The target is the ribonuclease P protein component from Bacteroidota.

Target sequence: MRHTFKKSERLSKEKWIKELFEKGSSFYLHPFKVIYIQHPDSALAHQVLITVPSRQFKKAVDRNKIKRRIREAFRTQKHLLLVAPAMAIGVLYTAKSIVSFAQIREKVLQVISTLNGLSNASALHKSNPE

Starting minibinder sequence: MTLYEKFKKDFNKSDVNENMLIDLFNKKKSDKIMKDLKKIFKKIEKKYKKKGMSLEEILNDPKVQKESQREFAKHIAKQFLKNQ

Structure prediction before any mutation:
């Protein structure tokens, strides 16, 4: 299984970031706040944007460390995100300290599991009430 | 109350709020973003008043609310990309 995090998997185009902030749903799962939407362009892979607040982490080296840990956690576990069509996902780091990579990896897996569950729950709800 | 004031009140109850803007950008940039949004929403309010809507109608119209959210999201996405 290839575990690469390519530039095409980074959410970087203004129009998609706009859709994420305009229409996205969100949940909190410490140390993250996650905003997500079904990707408006169904031909694309899952795309992730990761942000670490400069107010909380004033040193760039610290922000880049957190970003690298989150990206690595997503890179190695993205194959477990089974939602189709692909999603556009925003991940905001909300903790006040730098949590360990082990914890970041575990929590990213929980984010993926939550996203998978939300898709299944939404589909089941639409099928059942009819 | 103005369209901006209603949007700001509702915005601060939501998941994407001023505290999140401060987290994304810093306090100084967040204050500028809010000032820009005030100008944007004043233009939206003026547009619908010229179309004959009362302020109460503007504040409660779902189409105006959707337009306001769209213009907010557009501005935030633009500022976020500049901050990257």
């Amino acid at each position: 299984m290839r575990h690469t995090f390519k530039k095409s998997e980074r959410l970087s185009k203004e129009k998609w970031i706009k859709e994420l902030f305009e229409k996205g749903s969100s949940f909190y799962l410490h140390p993250f706040k996650v905003i997500y939407i079904q990707h408006p362009d169904s031909a694309l892979a899952h795309q992730v944007l990761i942000t670490v607040p400069s107010r909380q982490f004033k040193k760039a080296v610290d922000r880049n460390k957190i970003k690298r840990r989150i990206r690595e956690a997503f890179r190695t576990q993205k194959h477990l995100l089974l939602v189709a069509p692909a999603m556009a996902i925003g991940v905001l780091y909300t903790a006040k300290s730098i949590v360990s990579f082990a914890q970041i990896r575990e929590k990213v897996l929980q984010v993926i599991s939550t996203l998978n569950g939300l898709s299944n729950a939404s589909a089941l709800h639409k099928s059942n009430p009819e | 109350m103005t369209l901006y004031e209603k949007f700001k009140k509702d915005f601060n109850k939501s998941d994407v709020n001023e505290n999140m803007l401060i987290d994304l950008f810093n306090k100084k940039k967040s204050d500028k973003i809010m000032k820009d949004l005030k100008k944007i929403f004043k233009k939206i309010e003026k547009k619908y008043k010229k179309k004959g809507m009362s302020l109460e109608e503007i504040l409660n119209d779902p189409k105006v609310q959707k337009e306001s959210q769209r213009e907010f999201a557009k501005h935030i996405a633009k500022q976020f990309l500049k901050n990257q």

All structures and outcomes here come from computation, and none has been measured in an experiment.

What does I76M do in the binder's fifth helix, where Ile76 rests against the target's Phe21? Predicted affinity decreases relative to the starting design, which remains the template, the best design so far and the basis for each comparison. The variant cannot be placed reliably on the target. Flexible methionine may support the aromatic ring less well than branched isoleucine.

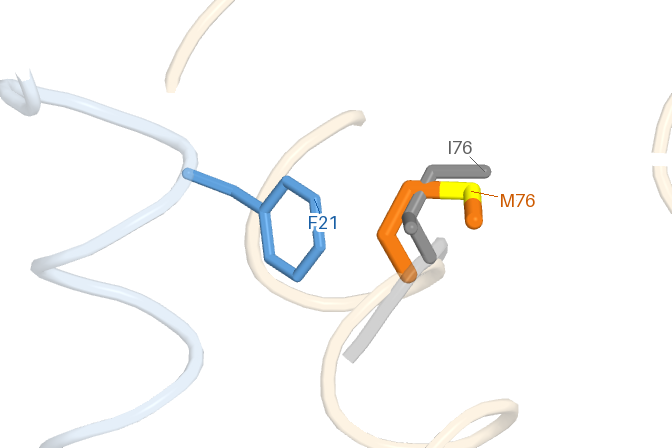
The I76M swap beside target Phe21, with the old side chain in gray, the new one in orange and the target in blue. In every panel, a dashed line is a polar contact in that particular model; the text counts only contacts that most of the models share.

One turn along, binder Phe80 lies against the target's Leu49 and Thr51, so what follows from F80S? The predicted effect is negative, and no dependable binding arrangement emerges. Small, polar serine probably leaves bare the surface that the ring covers.

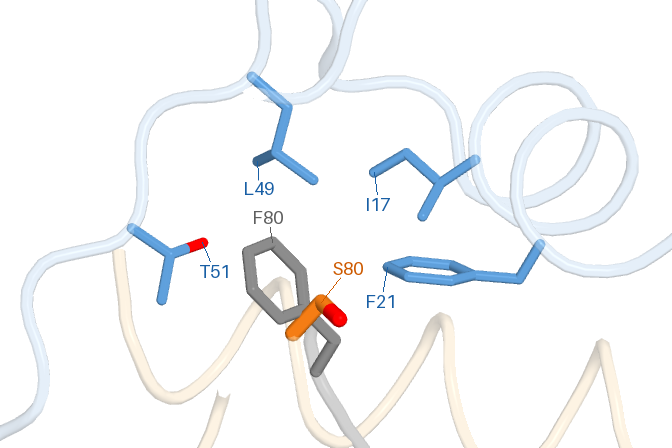
The F80S swap with target Ile17, Phe21, Leu49 and Thr51.

How does D23Q fare in the second helix, where binder Asp23 only grazes the target's Pro53? Predicted affinity decreases. The modelled complex is too uncertain to show new contacts. The negative charge may matter, but the original faint contact does not explain the loss.

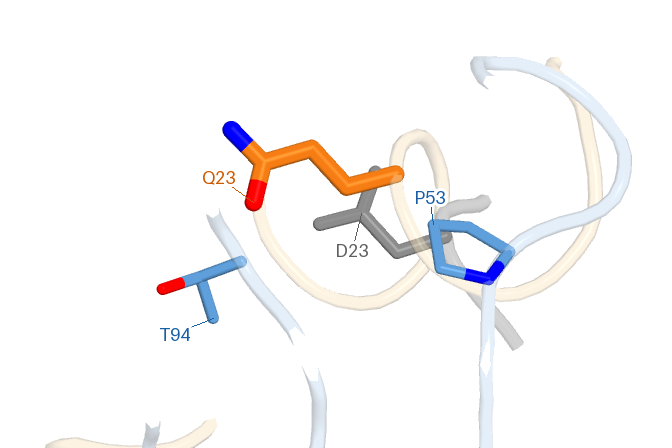
The D23Q swap near target Pro53 and Thr94.

What happens when Q69R replaces binder Gln69, a fifth-helix residue that just brushes the target's Phe21 and Glu22? Predicted affinity increases greatly, and the swap enters the template. Arg69 forms hydrogen bonds to the backbone of both target residues. Its length and guanidinium group probably let it reach carbonyl oxygens that glutamine cannot engage well.

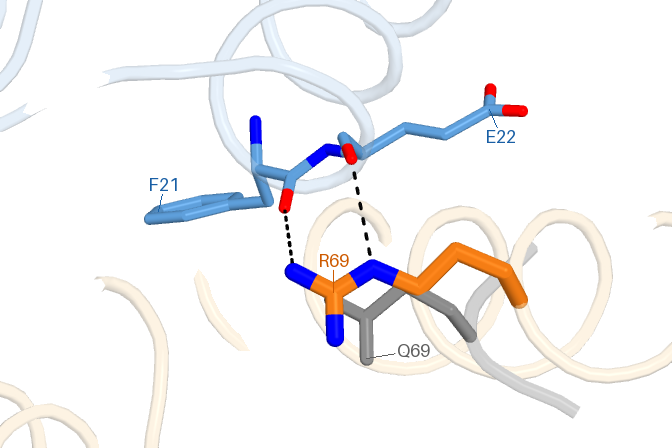
The Q69R swap with target Phe21 and Glu22.

Does K27R matter in the third helix, where binder Lys27 has no lasting contact with the target? Predicted affinity is essentially unchanged, so the template keeps lysine. Arginine finds no steady partner either, as might be expected of a similar charge away from the interface.

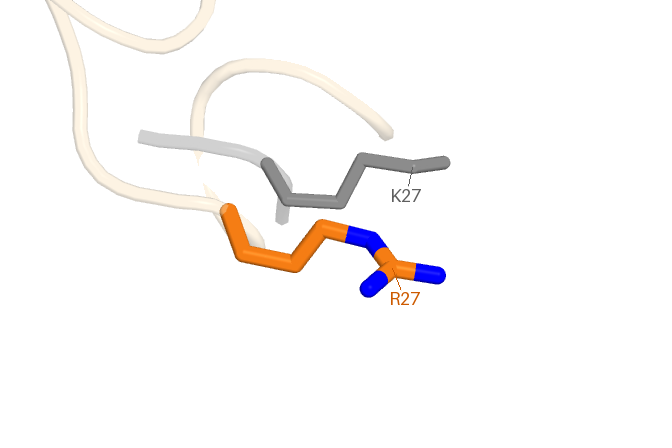
The K27R swap, with no target residue close enough to draw.

What about F80L, given that binder Phe80 in the current template touches the target's Ile17, Phe21, Leu49 and Thr51? This round has a negative predicted effect. Of those partners, Leu80 keeps only Phe21, although binder Leu81 picks up target Ser12. Taken with the serine variant, this suggests that the site needs a broad side chain as well as a hydrophobic one.

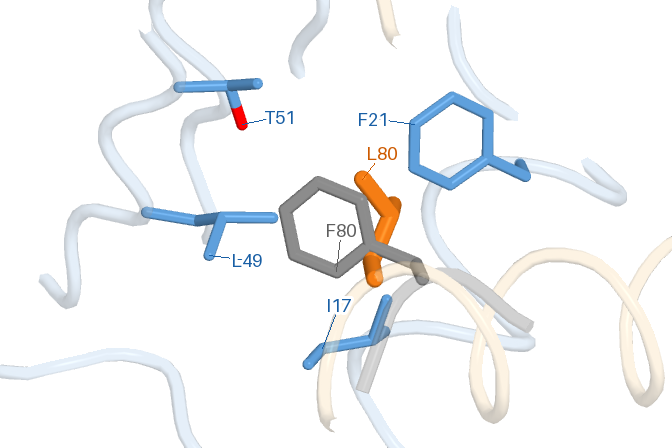
The F80L swap among target Ile17, Phe21, Leu49 and Thr51.

Binder Asn26 sits in a loop against the target's Arg55, so what comes of removing its side chain with N26G? Predicted affinity increases, and Gly26 is carried forward. It hardly meets Arg55, but elsewhere binder Asp15 gains contact with target Ser25 and a backbone hydrogen bond to target Ser26, while binder Val16 settles against target Phe21. Glycine's backbone freedom may allow this part of the binder to seat more closely.

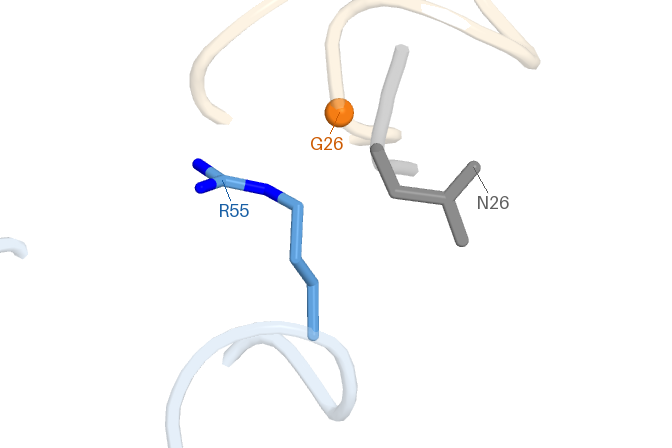
The N26G swap beside target Arg55.

What does D15E bring to the loop where binder Asp15 touches the target's Ser25 and Ser26, hydrogen bonding to the latter through both backbone and side chain? The predicted effect is negative. Glu15 still touches Ser26 but lacks those bonds. Binder Val16 also loses target Phe21 and Gly24, and binder Arg70 loses its salt bridge to target Glu22. With the charge unchanged, the extra length probably displaces the loop.

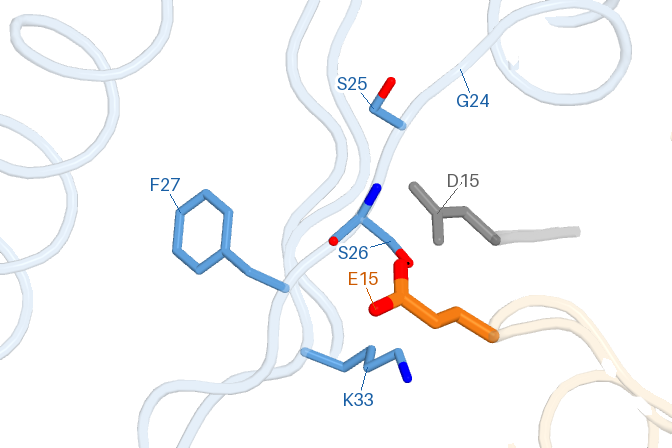
The D15E swap with target Gly24, Ser25, Ser26, Phe27 and Lys33.

Next door, binder Val16 nestles among the target's Phe21, Gly24 and Ile35, so how does V16H turn out? Predicted affinity decreases sharply. His16 retains only Ile35, and binder Asp15 gives up its contact with target Ser25 and its bonds to target Ser26, gaining a backbone hydrogen bond to target Lys33. The larger, more polar ring seems to push the loop out of position.

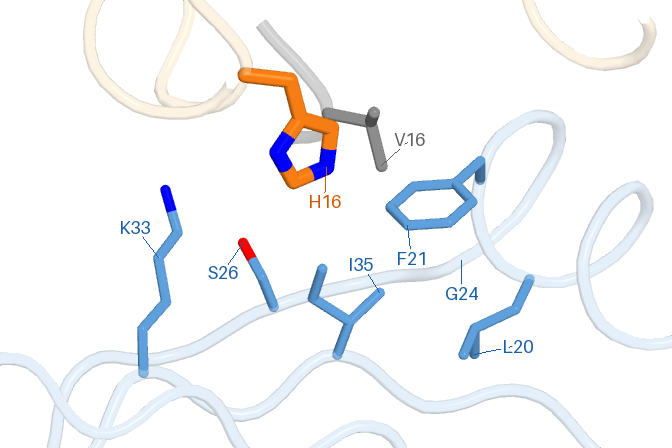
The V16H swap with target residues including Phe21, Gly24, Ser26 and Ile35.

What results from A73Y in the fifth helix, where binder Ala73 lies against the target's Lys18, Phe21 and Glu22? A decrease in predicted affinity follows. Tyr73 keeps Phe21 and Glu22 but loses Lys18. Distant contacts shift too: binder Asp15 rearranges its hydrogen bonds, binder Val16 leaves target Gly24, and binder Met20 meets target Leu92. The bulky ring may tilt the whole binder.

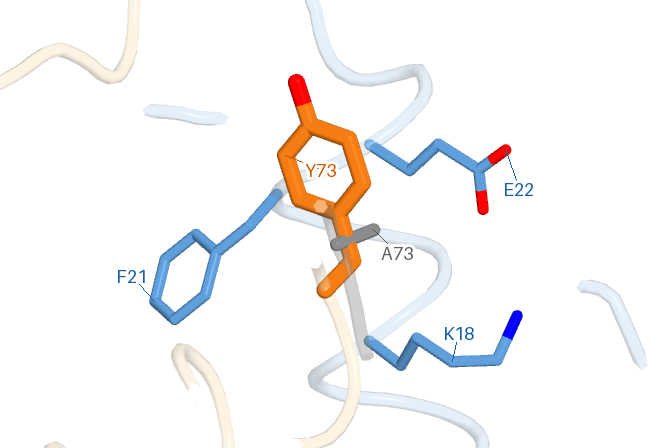
The A73Y swap facing target Lys18, Phe21 and Glu22.

On the same helix, binder Arg70 forms a salt bridge with target Glu22 and sits near the positive charge of target Lys18, so what does R70K change? The predicted effect is neutral, and arginine stays. Lys70 only skims Glu22, so losing the attraction may be offset by easing the repulsion.

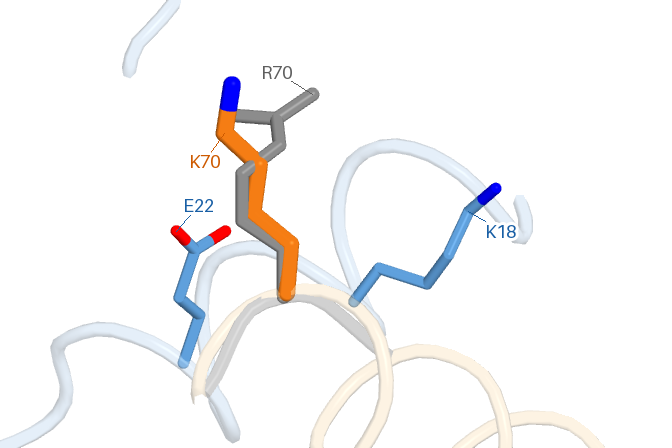
The R70K swap near target Lys18 and Glu22.

How does the binder respond to A77Q, where its fifth-helix Ala77 presses against the target's Ile17 and Lys18? The predicted effect is strongly negative, and the variant has no trustworthy position on the target. The helix probably approaches too closely here to accommodate glutamine.

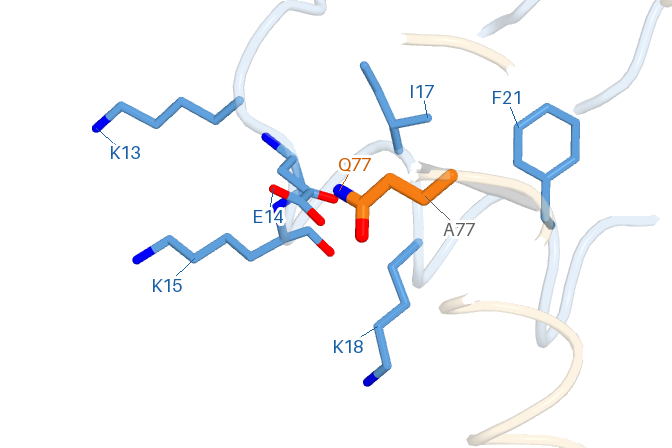
The A77Q variant laid onto the template's pose, with target residues including Glu14, Ile17, Lys18 and Phe21.

What if R69Q restores glutamine in this template, where binder Arg69 touches target Glu22 and hydrogen bonds to its backbone? Predicted affinity decreases by a large margin, and the binding geometry becomes uncertain. This mirrors the earlier round at this position and supports the inference that arginine's reach to the target backbone anchors the helix.

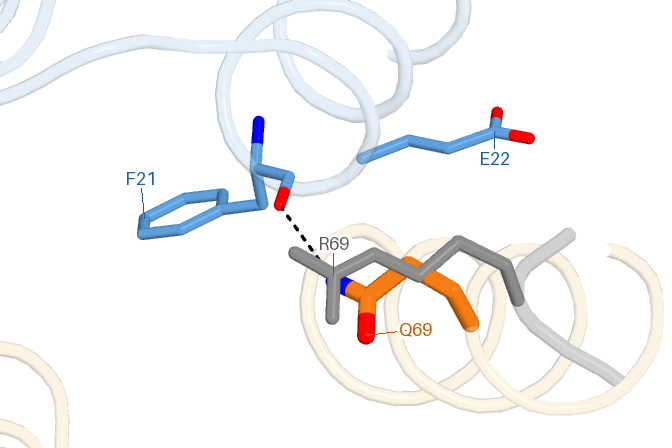
The R69Q swap with target Phe21 and Glu22.

Binder Lys78, in the fifth helix, makes only glancing contact with target Glu14, so what does the charge reversal K78E do? Predicted affinity holds about level, and the template is unchanged. Glu78 now puts a negative charge near that of Glu14. Solvent at the edge of the interface may soften the repulsion.

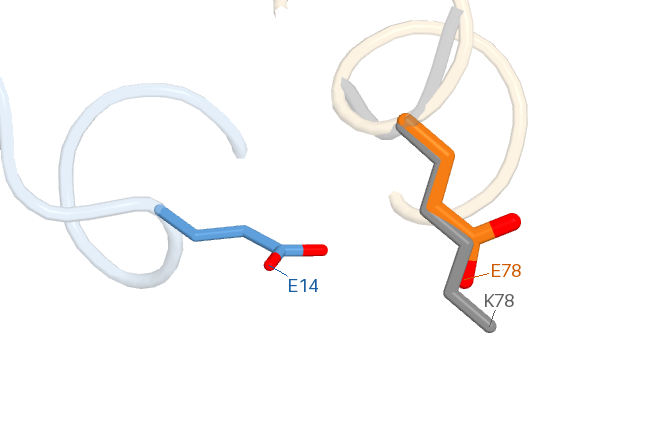
The K78E swap beside target Glu14.

What is the effect of F72M, where binder Phe72 on that helix lightly brushes the target's Phe21? The predicted effect is positive, and Met72 joins the template. Its contact with Phe21 is just as faint, while binder Arg70 loses both its salt bridge to target Glu22 and its closeness to target Lys18. A small adjustment of the helix is possible, but the contacts do not explain the gain.

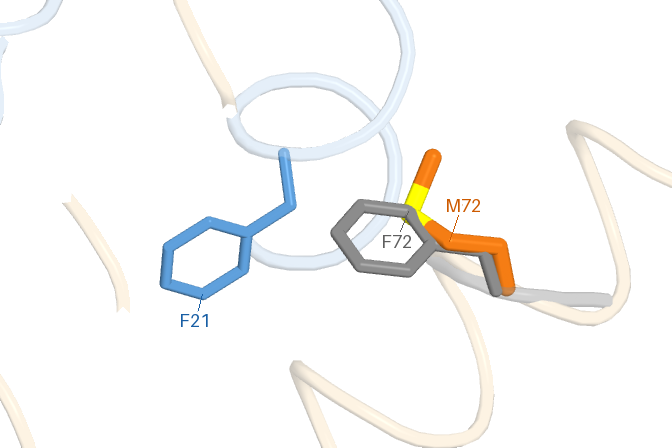
The F72M swap near target Phe21.

In the second helix, binder Ile22 scarcely reaches the target's Arg55, so how does I22Q fare? There is no appreciable change in predicted affinity, and isoleucine is retained. Gln22 is similarly marginal, which suggests that polarity here matters little to the interface.

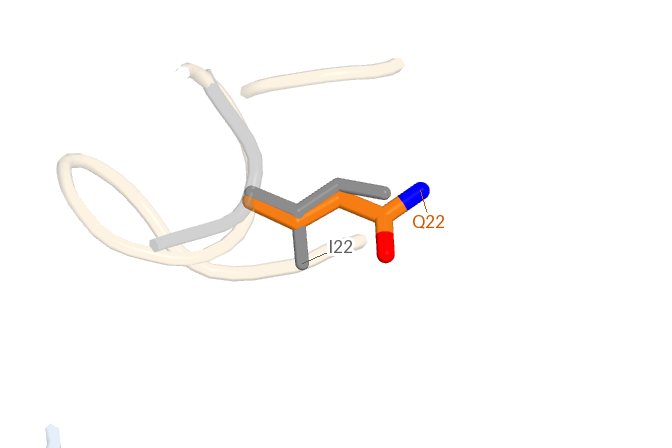
The I22Q swap, with no target residue near enough to be shown.

With Met72 in place, what does D15E do to the loop where binder Asp15 touches target Ser25 and Ser26 and bonds to the latter's backbone? Predicted affinity again decreases. Glu15 touches Ser25 and hydrogen bonds to Ser26, but no longer to its backbone. Both glutamate variants lose that backbone bond, suggesting that it depends on aspartate's shorter reach.

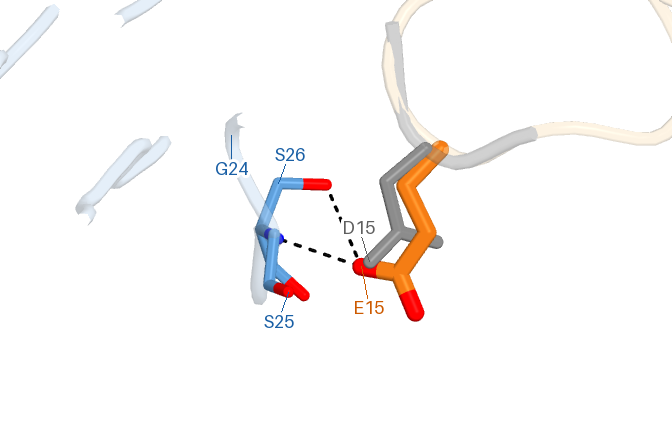
The D15E swap with target Gly24, Ser25 and Ser26.

The best design overall carries N26G, Q69R and F72M. Its predicted affinity is far higher than that of the starting design, and its interface is modelled with confidence.

Final sequence: MTLYEKFKKDFNKSDVNENMLIDLFGKKKSDKIMKDLKKIFKKIEKKYKKKGMSLEEILNDPKVQKESRREMAKHIAKQFLKNQ

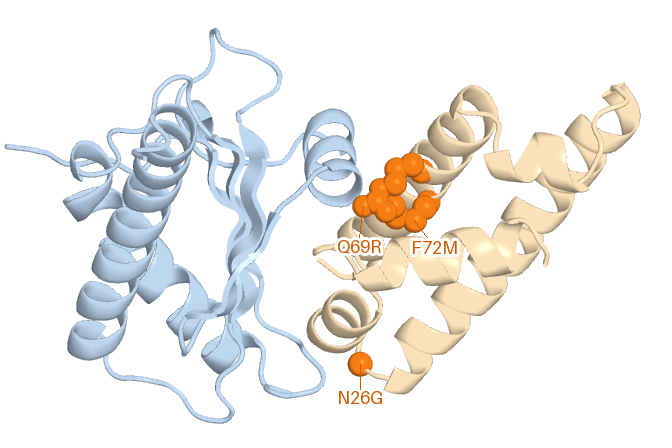
The whole final complex, with the target in pale blue, the binder in pale orange and the N26G, Q69R and F72M sites as orange spheres.

The predictions favor a binder that surrounds the target's Phe21 with nonpolar side chains, here the binder's Val16, Leu24, Ala73, Ile76 and Phe80. Shape appears to matter as much as hydrophobicity. Binder position 80 does best with a broad aromatic ring that also reaches target Leu49 and Thr51, and position 76 prefers isoleucine to methionine. Positions 73 and 77 favor small alanines where the binder's helix runs close to target Ile17, Lys18 and Glu22.

Around this core, the favored polar contacts are to the target's backbone: arginine at binder position 69 reaches that of Glu22, and aspartate at position 15 reaches that of Ser26. Glycine at binder position 26 and methionine at 72 are also preferred, apparently for indirect reasons. Binder Asp23, which forms a salt bridge with target Lys33 in the final model, is worth keeping.

The predictions argue against adding bulk at binder positions 16, 73 and 77, shrinking Phe80, lengthening Asp15 or returning Arg69 to glutamine. Binder positions 22, 27, 70 and 78 tolerate the swaps tried, with no clear gain in predicted affinity.